Researcher: The target is fungal nuclear transport factor 2: MSDFQAIAVEFVKHYYNTFDTDRASLVGLYRDNSMLTFQGSQHLGAASIAEKLVSLPFQKVQHHYNPPDAQPTANGIIVLVTGQLAVDGDADRPLGFSQAFHLVQDPAGQWFVYNDIFNLVVV

The starting design is a 92-residue helical minibinder: SRVLRRMARVVRRALPPENARRFMRLVRAVHQAVEGDLAAVGPGEAEKLDKKMKKAMKKLAKHRAKKYGMDVKKLYRLVDILFEMMKEAREQ

Folding the sequences together gives this model.
């Protein structure tokens, strides 16, 4: 497995585990220059992004994602994830999703989400 | 890190064990975001970034307080204390 693919796989695993168990803590994976586009609405900075994610009307959520695809970029790693998520225990009607991450390192060498594009997908 | 261990001690003295563990996940996440942001900008922006993140951390802590039946005012005091500890650690 390539270095960028291994980084992407471990990041995605950590991201969705954190989202599904303690999504307020996702704030640590964003920076002030990060942007989230969630269903077409844009949120800039770790503070705004974390507030958006905690505001989502999901009491309980589980992501069931396919193996991610990744490519190196000039300054990081682009990652594409597709899958389904189950909300509030409704496993009979899971929602499809796609999510693109652009992972970069901050000056301290920590990987973070620079760009994040999330869409629910009707299947 | 040394400041994270000191902050963990403060949190464990103030909250029941399960709540302390949950709150420390947020503390570590906020600390990581603050350090990353400060590494990207100069010291002249530190106060603005700290104020922005402190306000956000209080909102995130309020969400946690509603979920787990915790005292919101106590969590706000902890946030204030923890941000002062992080600021002091940077000035060492």
């Amino acid at each position: 497995m390539s270095d960028f693919q291994a980084i992407a796989v471990e990041f995605v695993k950590h991201y969705y585990n954190t989202f599904d168990t303690d999504r307020a803590s996702l704030v640590g994976l964003y920076r002030d220059n990060s942007m989230l586009t969630f269903q077409g609405s844009q949120h800039l900075g770790a503070a705004s992004i974390a507030e958006k994610l905690v505001s989502l009307p999901f009491q309980k959520v589980q992501h069931h994602y396919n193996p991610p695809d990744a490519q190196p970029t000039a300054n990081g790693i682009i990652v594409l994830v597709t899958g389904q998520l189950a909300v509030d225990g409704d496993a009979d009607r899971p929602l499809g999703f796609s999510q693109a991450f652009h992972l970069v390192q901050d000056p301290a060498g920590q990987w973070f989400v620079y760009n994040d594009i999330f869409n629910l997908v009707v299947v | 890190s040394r400041v994270l261990r000191r902050m963990a001690r403060v949190v464990r003295r103030a909250l029941p064990p399960e709540n302390a563990r949950r709150f420390m996940r947020l503390v570590r996440a906020v600390h990581q975001a603050v350090e990353g942001d400060l590494a990207a900008v100069g010291p002249g922006e530190a106060e603005k970034l700290d104020k922005k993140m402190k306000k956000a951390m209080k909102k995130l802590a309020k969400h946690r307080a509603k979920k787990y039946g915790m005292d919101v005012k106590k969590l706000y005091r902890l946030v204030d204390i923890l941000f002062e500890m992080m600021k002091e650690a940077r000035e060492q």

Where do the two meet?

Modeller: The site includes helical target residues such as A24, S25, V27, A47, E51 and V54, and loop residues such as D22, R31, D32 and P107. The binder approaches with helices 2 and 3. Its L26 rests against target A24, its L60 against target A24, V27, A50 and V54, and its H63 against target V54. Around that nonpolar patch, binder R25 and R64 form salt bridges with target D22, binder K52 with target D32, and binder K59 with target E51. All structures and binding effects here are computed, not measured, and may be mistaken.

Researcher: What does the substitution M53Q do to the binder?

Modeller: It scores far below the starting design, which remains the current lead. M53, in helix 3, lies against target V27, whereas the glutamine variant cannot be placed reliably on the target. Glutamine has a similar length but ends in a polar amide, which is probably a poor neighbour for valine.

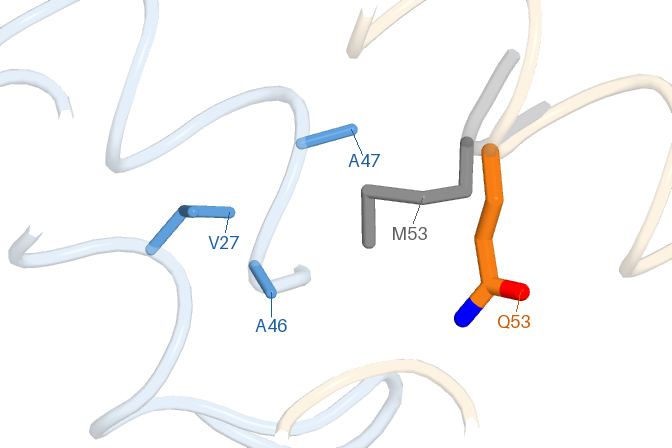
M53Q laid onto the starting pose near target V27, A46 and A47, with the old side chain gray, the new one orange and target residues blue. Here and below, any dashes link polar atoms that lie close in one sampled model; the text counts only contacts that most of the models share.

Researcher: What about V41K together with E84R?

Modeller: Predicted affinity is much higher, and this variant becomes the current lead. V41, in helix 2, has no lasting contact with the target, but lysine reaches target D32 and forms a salt bridge. Position 84, in helix 4, makes no stable contact with either side chain. Meanwhile binder L49 loses its contact with target D32, and M53 loosens from target V27. The new charge pair is the likeliest reason for the gain, though neither substitution is tested alone.

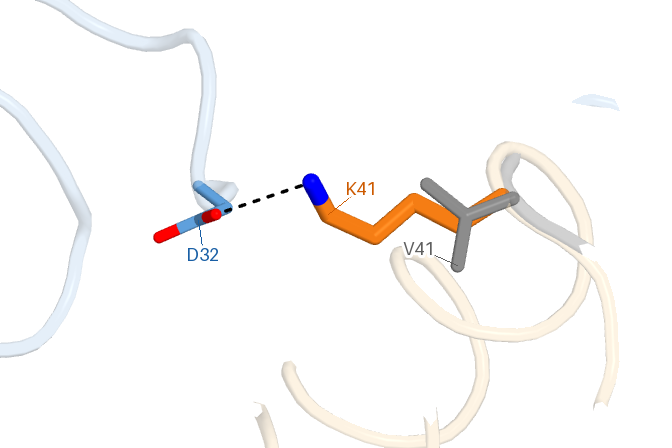
V41K beside target D32.

Researcher: And R25Y on that design?

Modeller: The ranking is essentially unchanged, so the current lead keeps arginine. Tyrosine at this helix 2 position gives up the salt bridge with target D22 and only grazes target D22 and S25. That bridge appears dispensable here, perhaps because an exposed charge pair gains little over contact with water.

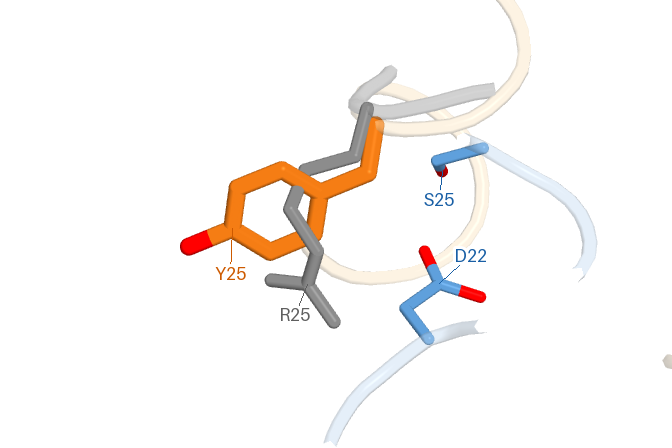
R25Y with target D22 and S25.

Researcher: How does R25Q fare with Q32Y?

Modeller: The modelled interface deteriorates sharply, and both are dropped. Q25 loses the bridge to target D22 and just brushes target D22 and S25. Binder Q32, also in helix 2, sits against target G28, while tyrosine loses that contact and only skims target R31. Since R25Y gives up the same bridge at no evident cost, suspicion falls on the bulky ring at 32, but the pair does not prove it.

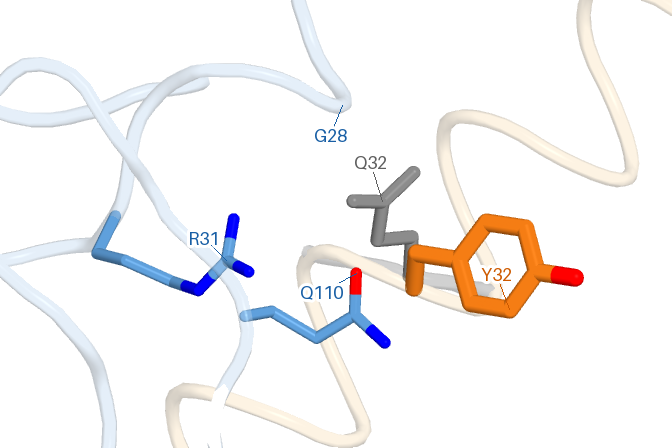
Q32Y among target G28, R31 and Q110.

Researcher: What happens with R64L?

Modeller: Computed binding goes up, and the current lead now carries L64. The arginine in helix 3 forms a salt bridge with target D22, whereas leucine makes only glancing contact with target D22 and A24. The contacts alone do not explain the gain. Possibly leucine, which favours helices, suits the edge of the nonpolar patch better than a second arginine near the same aspartate.

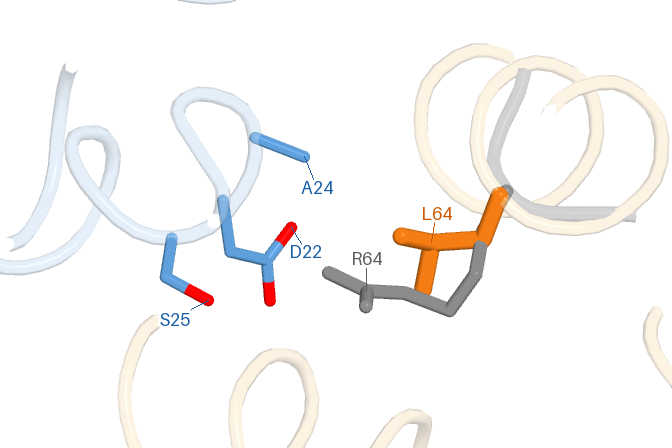
R64L near target D22, A24 and S25.

Researcher: Suppose M53Y is combined with I81L?

Modeller: That variant ranks about level with the current lead and is not kept. In this background M53 lies only loosely against target V27 and A47, and tyrosine settles against target A46 instead. Position 81, in helix 4, has no stable target contact before or after. The ring can be accommodated in this pairing, with no net benefit.

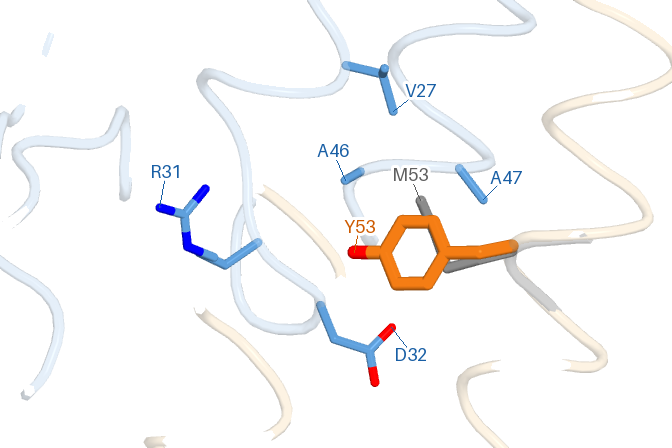
M53Y with target V27, R31, D32, A46 and A47.

Researcher: And M53F by itself?

Modeller: It ranks lower, so methionine stays. Phenylalanine also trades the light contacts with target V27 and A47 for one with target A46, so the contacts do not say why it fares worse than the tyrosine variant. The missing hydroxyl or the absence of I81L could account for the difference.

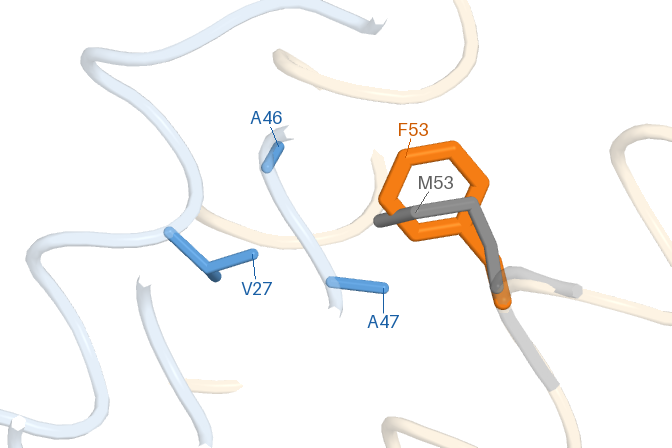
M53F beside target V27, A46 and A47.

Researcher: What is the effect of G36R?

Modeller: Computed binding goes down steeply, and glycine is retained. G36, in helix 2, lies lightly against target R31, D106 and P107. Arginine gains a salt bridge with target D106 but presses against the like charge of target R31. Binder Q32 loses target G28, and binder A39 and A40 both lose target P107, although binder M53 and A56 pick up target V27 and E51 respectively. I infer that the long, positive side chain pushes this part of helix 2 out of place.

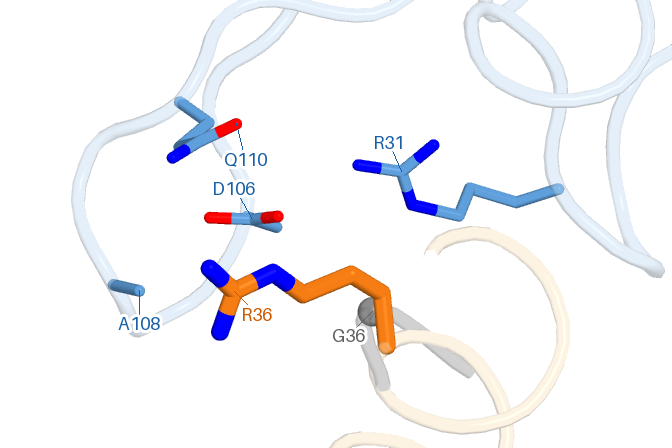
G36R among target R31, D106, A108 and Q110.

Researcher: How do M7L, A14K and A40E do together?

Modeller: The modelled interface improves, and all three enter the current lead. Positions 7 and 14, in helix 1, have no lasting target contact before or after. E40, in helix 2, rests on target P107 as alanine does. Elsewhere, binder R25 gains contact with target S25, and M53 returns to target V27. A small adjustment in how the helices sit may be responsible, but no single substitution can take the credit.

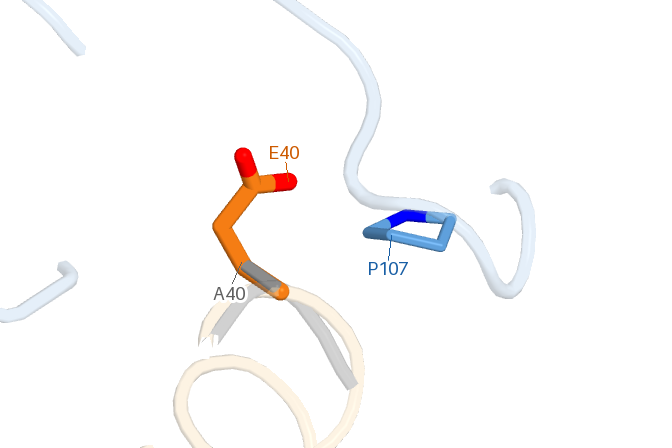
A40E next to target P107.

Researcher: What about Q32N, K41M and K59P?

Modeller: This variant scores below the current lead and is set aside. N32 hydrogen-bonds to the backbone of target G28, where glutamine simply rests against that residue. M41 still touches target D32 and P59 still touches target E51, but both salt bridges are gone. Binder M53 also shifts from target V27 to A47. The lost charge pairs may outweigh the new hydrogen bond, and proline could disturb helix 3.

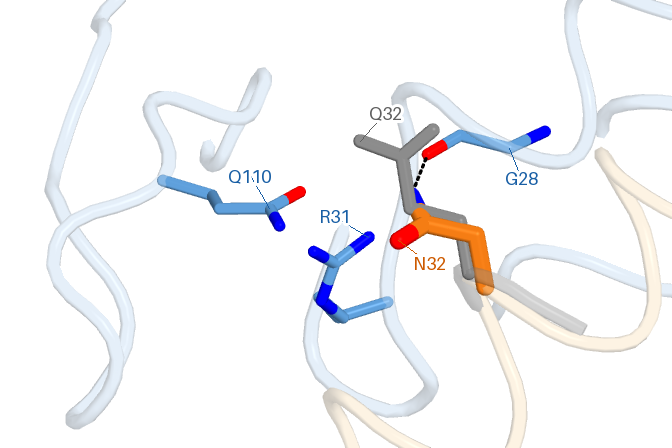
Q32N with target G28, R31 and Q110.

Researcher: And the combination K41N, M53N and K67M?

Modeller: Predicted affinity is far lower, so none is carried forward. In the current lead, K41 pairs with target D32, M53 meets target V27, and K67 in helix 3 hydrogen-bonds to the backbone of target T21. None of the replacements keeps a stable contact, and binder K52 also loses its contact with target A47. The causes cannot be separated, though the result agrees with M53Q in suggesting that an amide does not suit position 53.

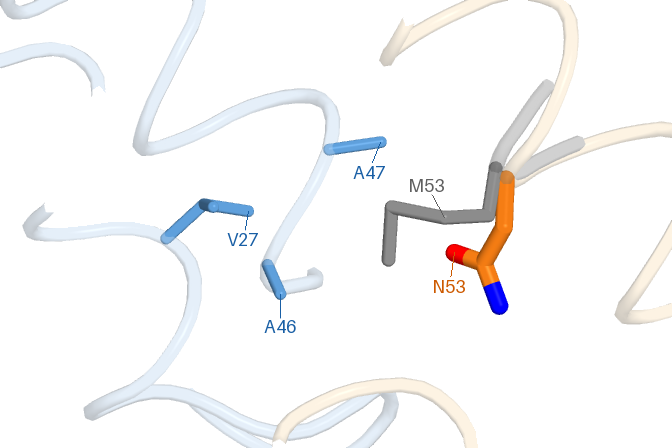
M53N near target V27, A46 and A47.

Researcher: What does K52L do?

Modeller: It ranks far lower, and lysine stays. K52, in helix 3, forms a salt bridge with target D32 while lying against target A47. With leucine, no dependable binding arrangement emerges. Leucine could supply nonpolar contact but cannot pair with aspartate, so the charge and reach of lysine seem to matter here.

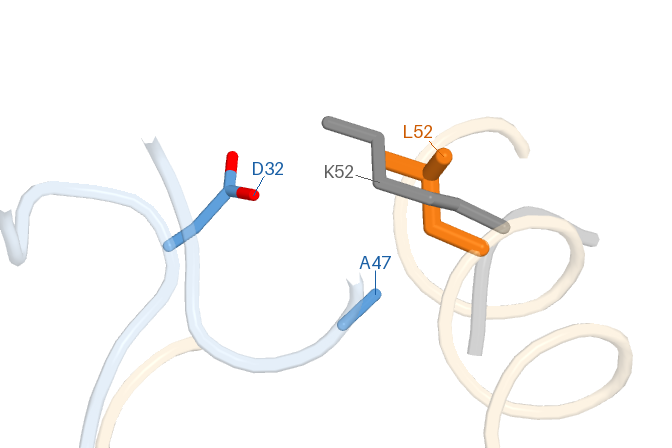
K52L laid onto the current lead's pose, with target D32 and A47.

Researcher: How about D37Q, K41I and K67D?

Modeller: Together they score far below the current lead and are discarded. Binder D37, in helix 2, nestles against target R31 and D32 and hydrogen-bonds to the backbone of the latter, despite their like charges. K41 supplies a bridge to target D32, and K67 the hydrogen bond to target T21. The variant's position on the target is too uncertain to describe new contacts. Changing several polar anchors at once is plausibly too much, but their individual shares are unknown.

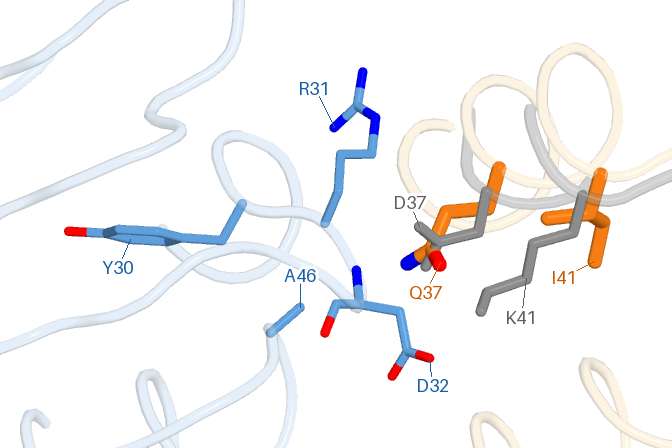
D37Q and K41I with target Y30, R31, D32 and A46.

Researcher: What comes of A29I, A39F and H63Y?

Modeller: Computed binding falls a long way, and the current lead stands. Binder A29 and A39, in helix 2, sit against target S25 and P107 respectively, and H63 in helix 3 meets target V54. Every replacement is larger, and the variant finds no trustworthy placement. Crowding is a reasonable guess, without pointing to any one position.

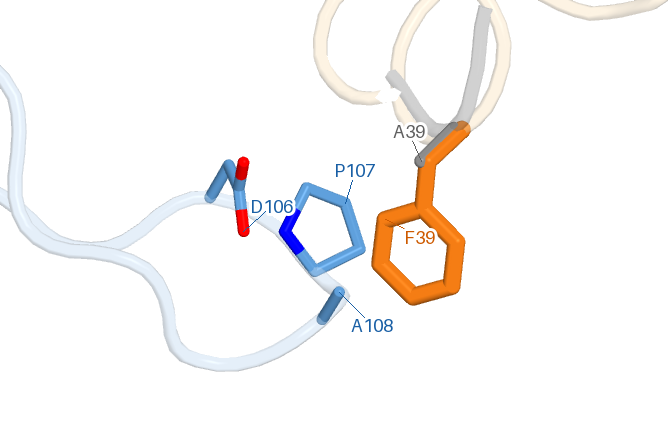
A39F laid onto the current lead's pose, near target D106, P107 and A108.

Researcher: And A33T?

Modeller: Predicted affinity holds about steady, so alanine is kept. A33, in helix 2, grazes target V27, G28, Y30 and R31. Threonine hydrogen-bonds to the backbone of target V27, G28 and Y30, and binder M53 gains contact with target A47. The new bonds may only repay the cost of taking a hydroxyl and those backbone groups out of water.

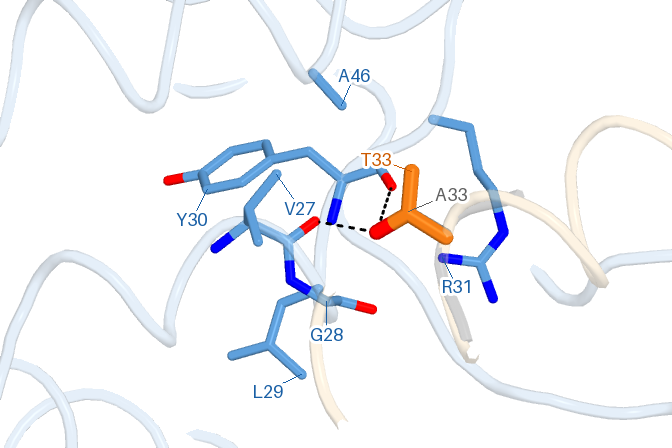
A33T with target V27, G28, L29, Y30, R31 and A46.

Researcher: What about R25N, K59N and L64K?

Modeller: The modelled interface deteriorates, and these are not adopted. N25 only brushes target D22 and S25, losing arginine's salt bridge and its closer fit. N59 hydrogen-bonds to target E51 in place of lysine's bridge. K64 forms a bridge with target D22, which leucine merely grazes, and binder D37 is no longer close to the like charge of target D32. Those apparent gains do not rescue the variant. This fits the earlier preference for leucine over a positive residue at 64, though the other substitutions could also be responsible.

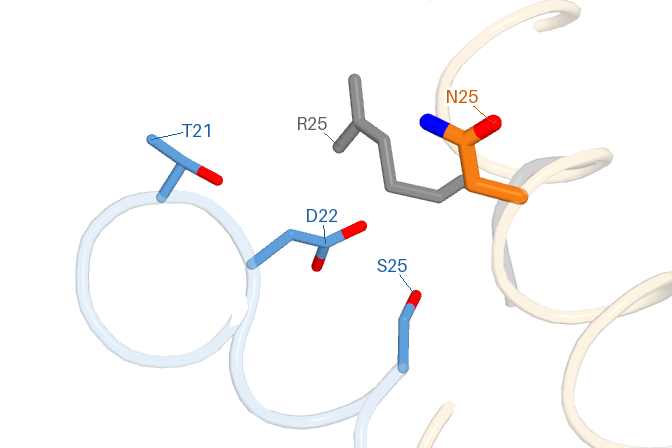
R25N near target T21, D22 and S25.

Researcher: Which design comes out best overall?

Modeller: The one carrying M7L, A14K, A40E, V41K, R64L and E84R. It ranks far above the start, and its interface is predicted with confidence. Its sequence is: SRVLRRLARVVRRKLPPENARRFMRLVRAVHQAVEGDLAEKGPGEAEKLDKKMKKAMKKLAKHLAKKYGMDVKKLYRLVDILFRMMKEAREQ

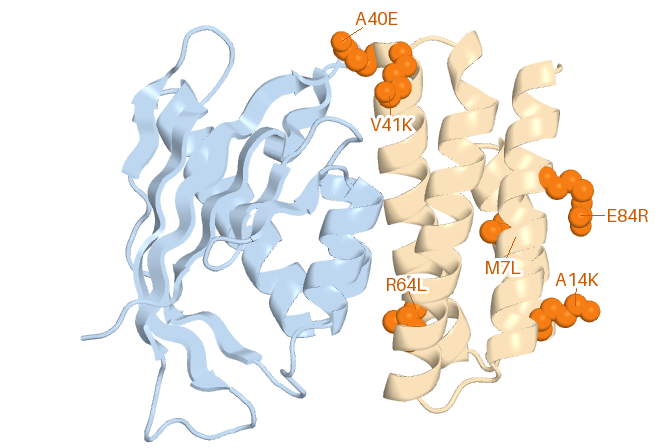
The final complex, with the target pale blue, the binder pale orange and the side chains that differ from the start as orange spheres.

Researcher: So what does this target want from a binder?

Modeller: The predictions favour a nonpolar centre with well-placed lysines around it. Binder L26 and L60 cover the patch around target A24 throughout, though neither is varied. Flexible methionine suits binder position 53 beside target V27, where amides fare badly and aromatic rings bring no gain. Target D32 is best served by lysines at binder positions 52 and 41, with the more direct evidence for 52. Binder D37, K59 and K67 appear worth keeping for target R31 and D32, E51 and T21 respectively, although they are only changed in combinations.

Along helix 2, the predictions favour glycine over arginine at 36 and, more tentatively, glutamine at 32 and alanine at 29 and 39. Near target D22, they prefer leucine at binder position 64 and accept arginine or tyrosine at 25. They argue against removing the positive charges near target D32, bringing one close to target R31, or adding bulk where the binder already lies close, even when the substitution offers a new salt bridge.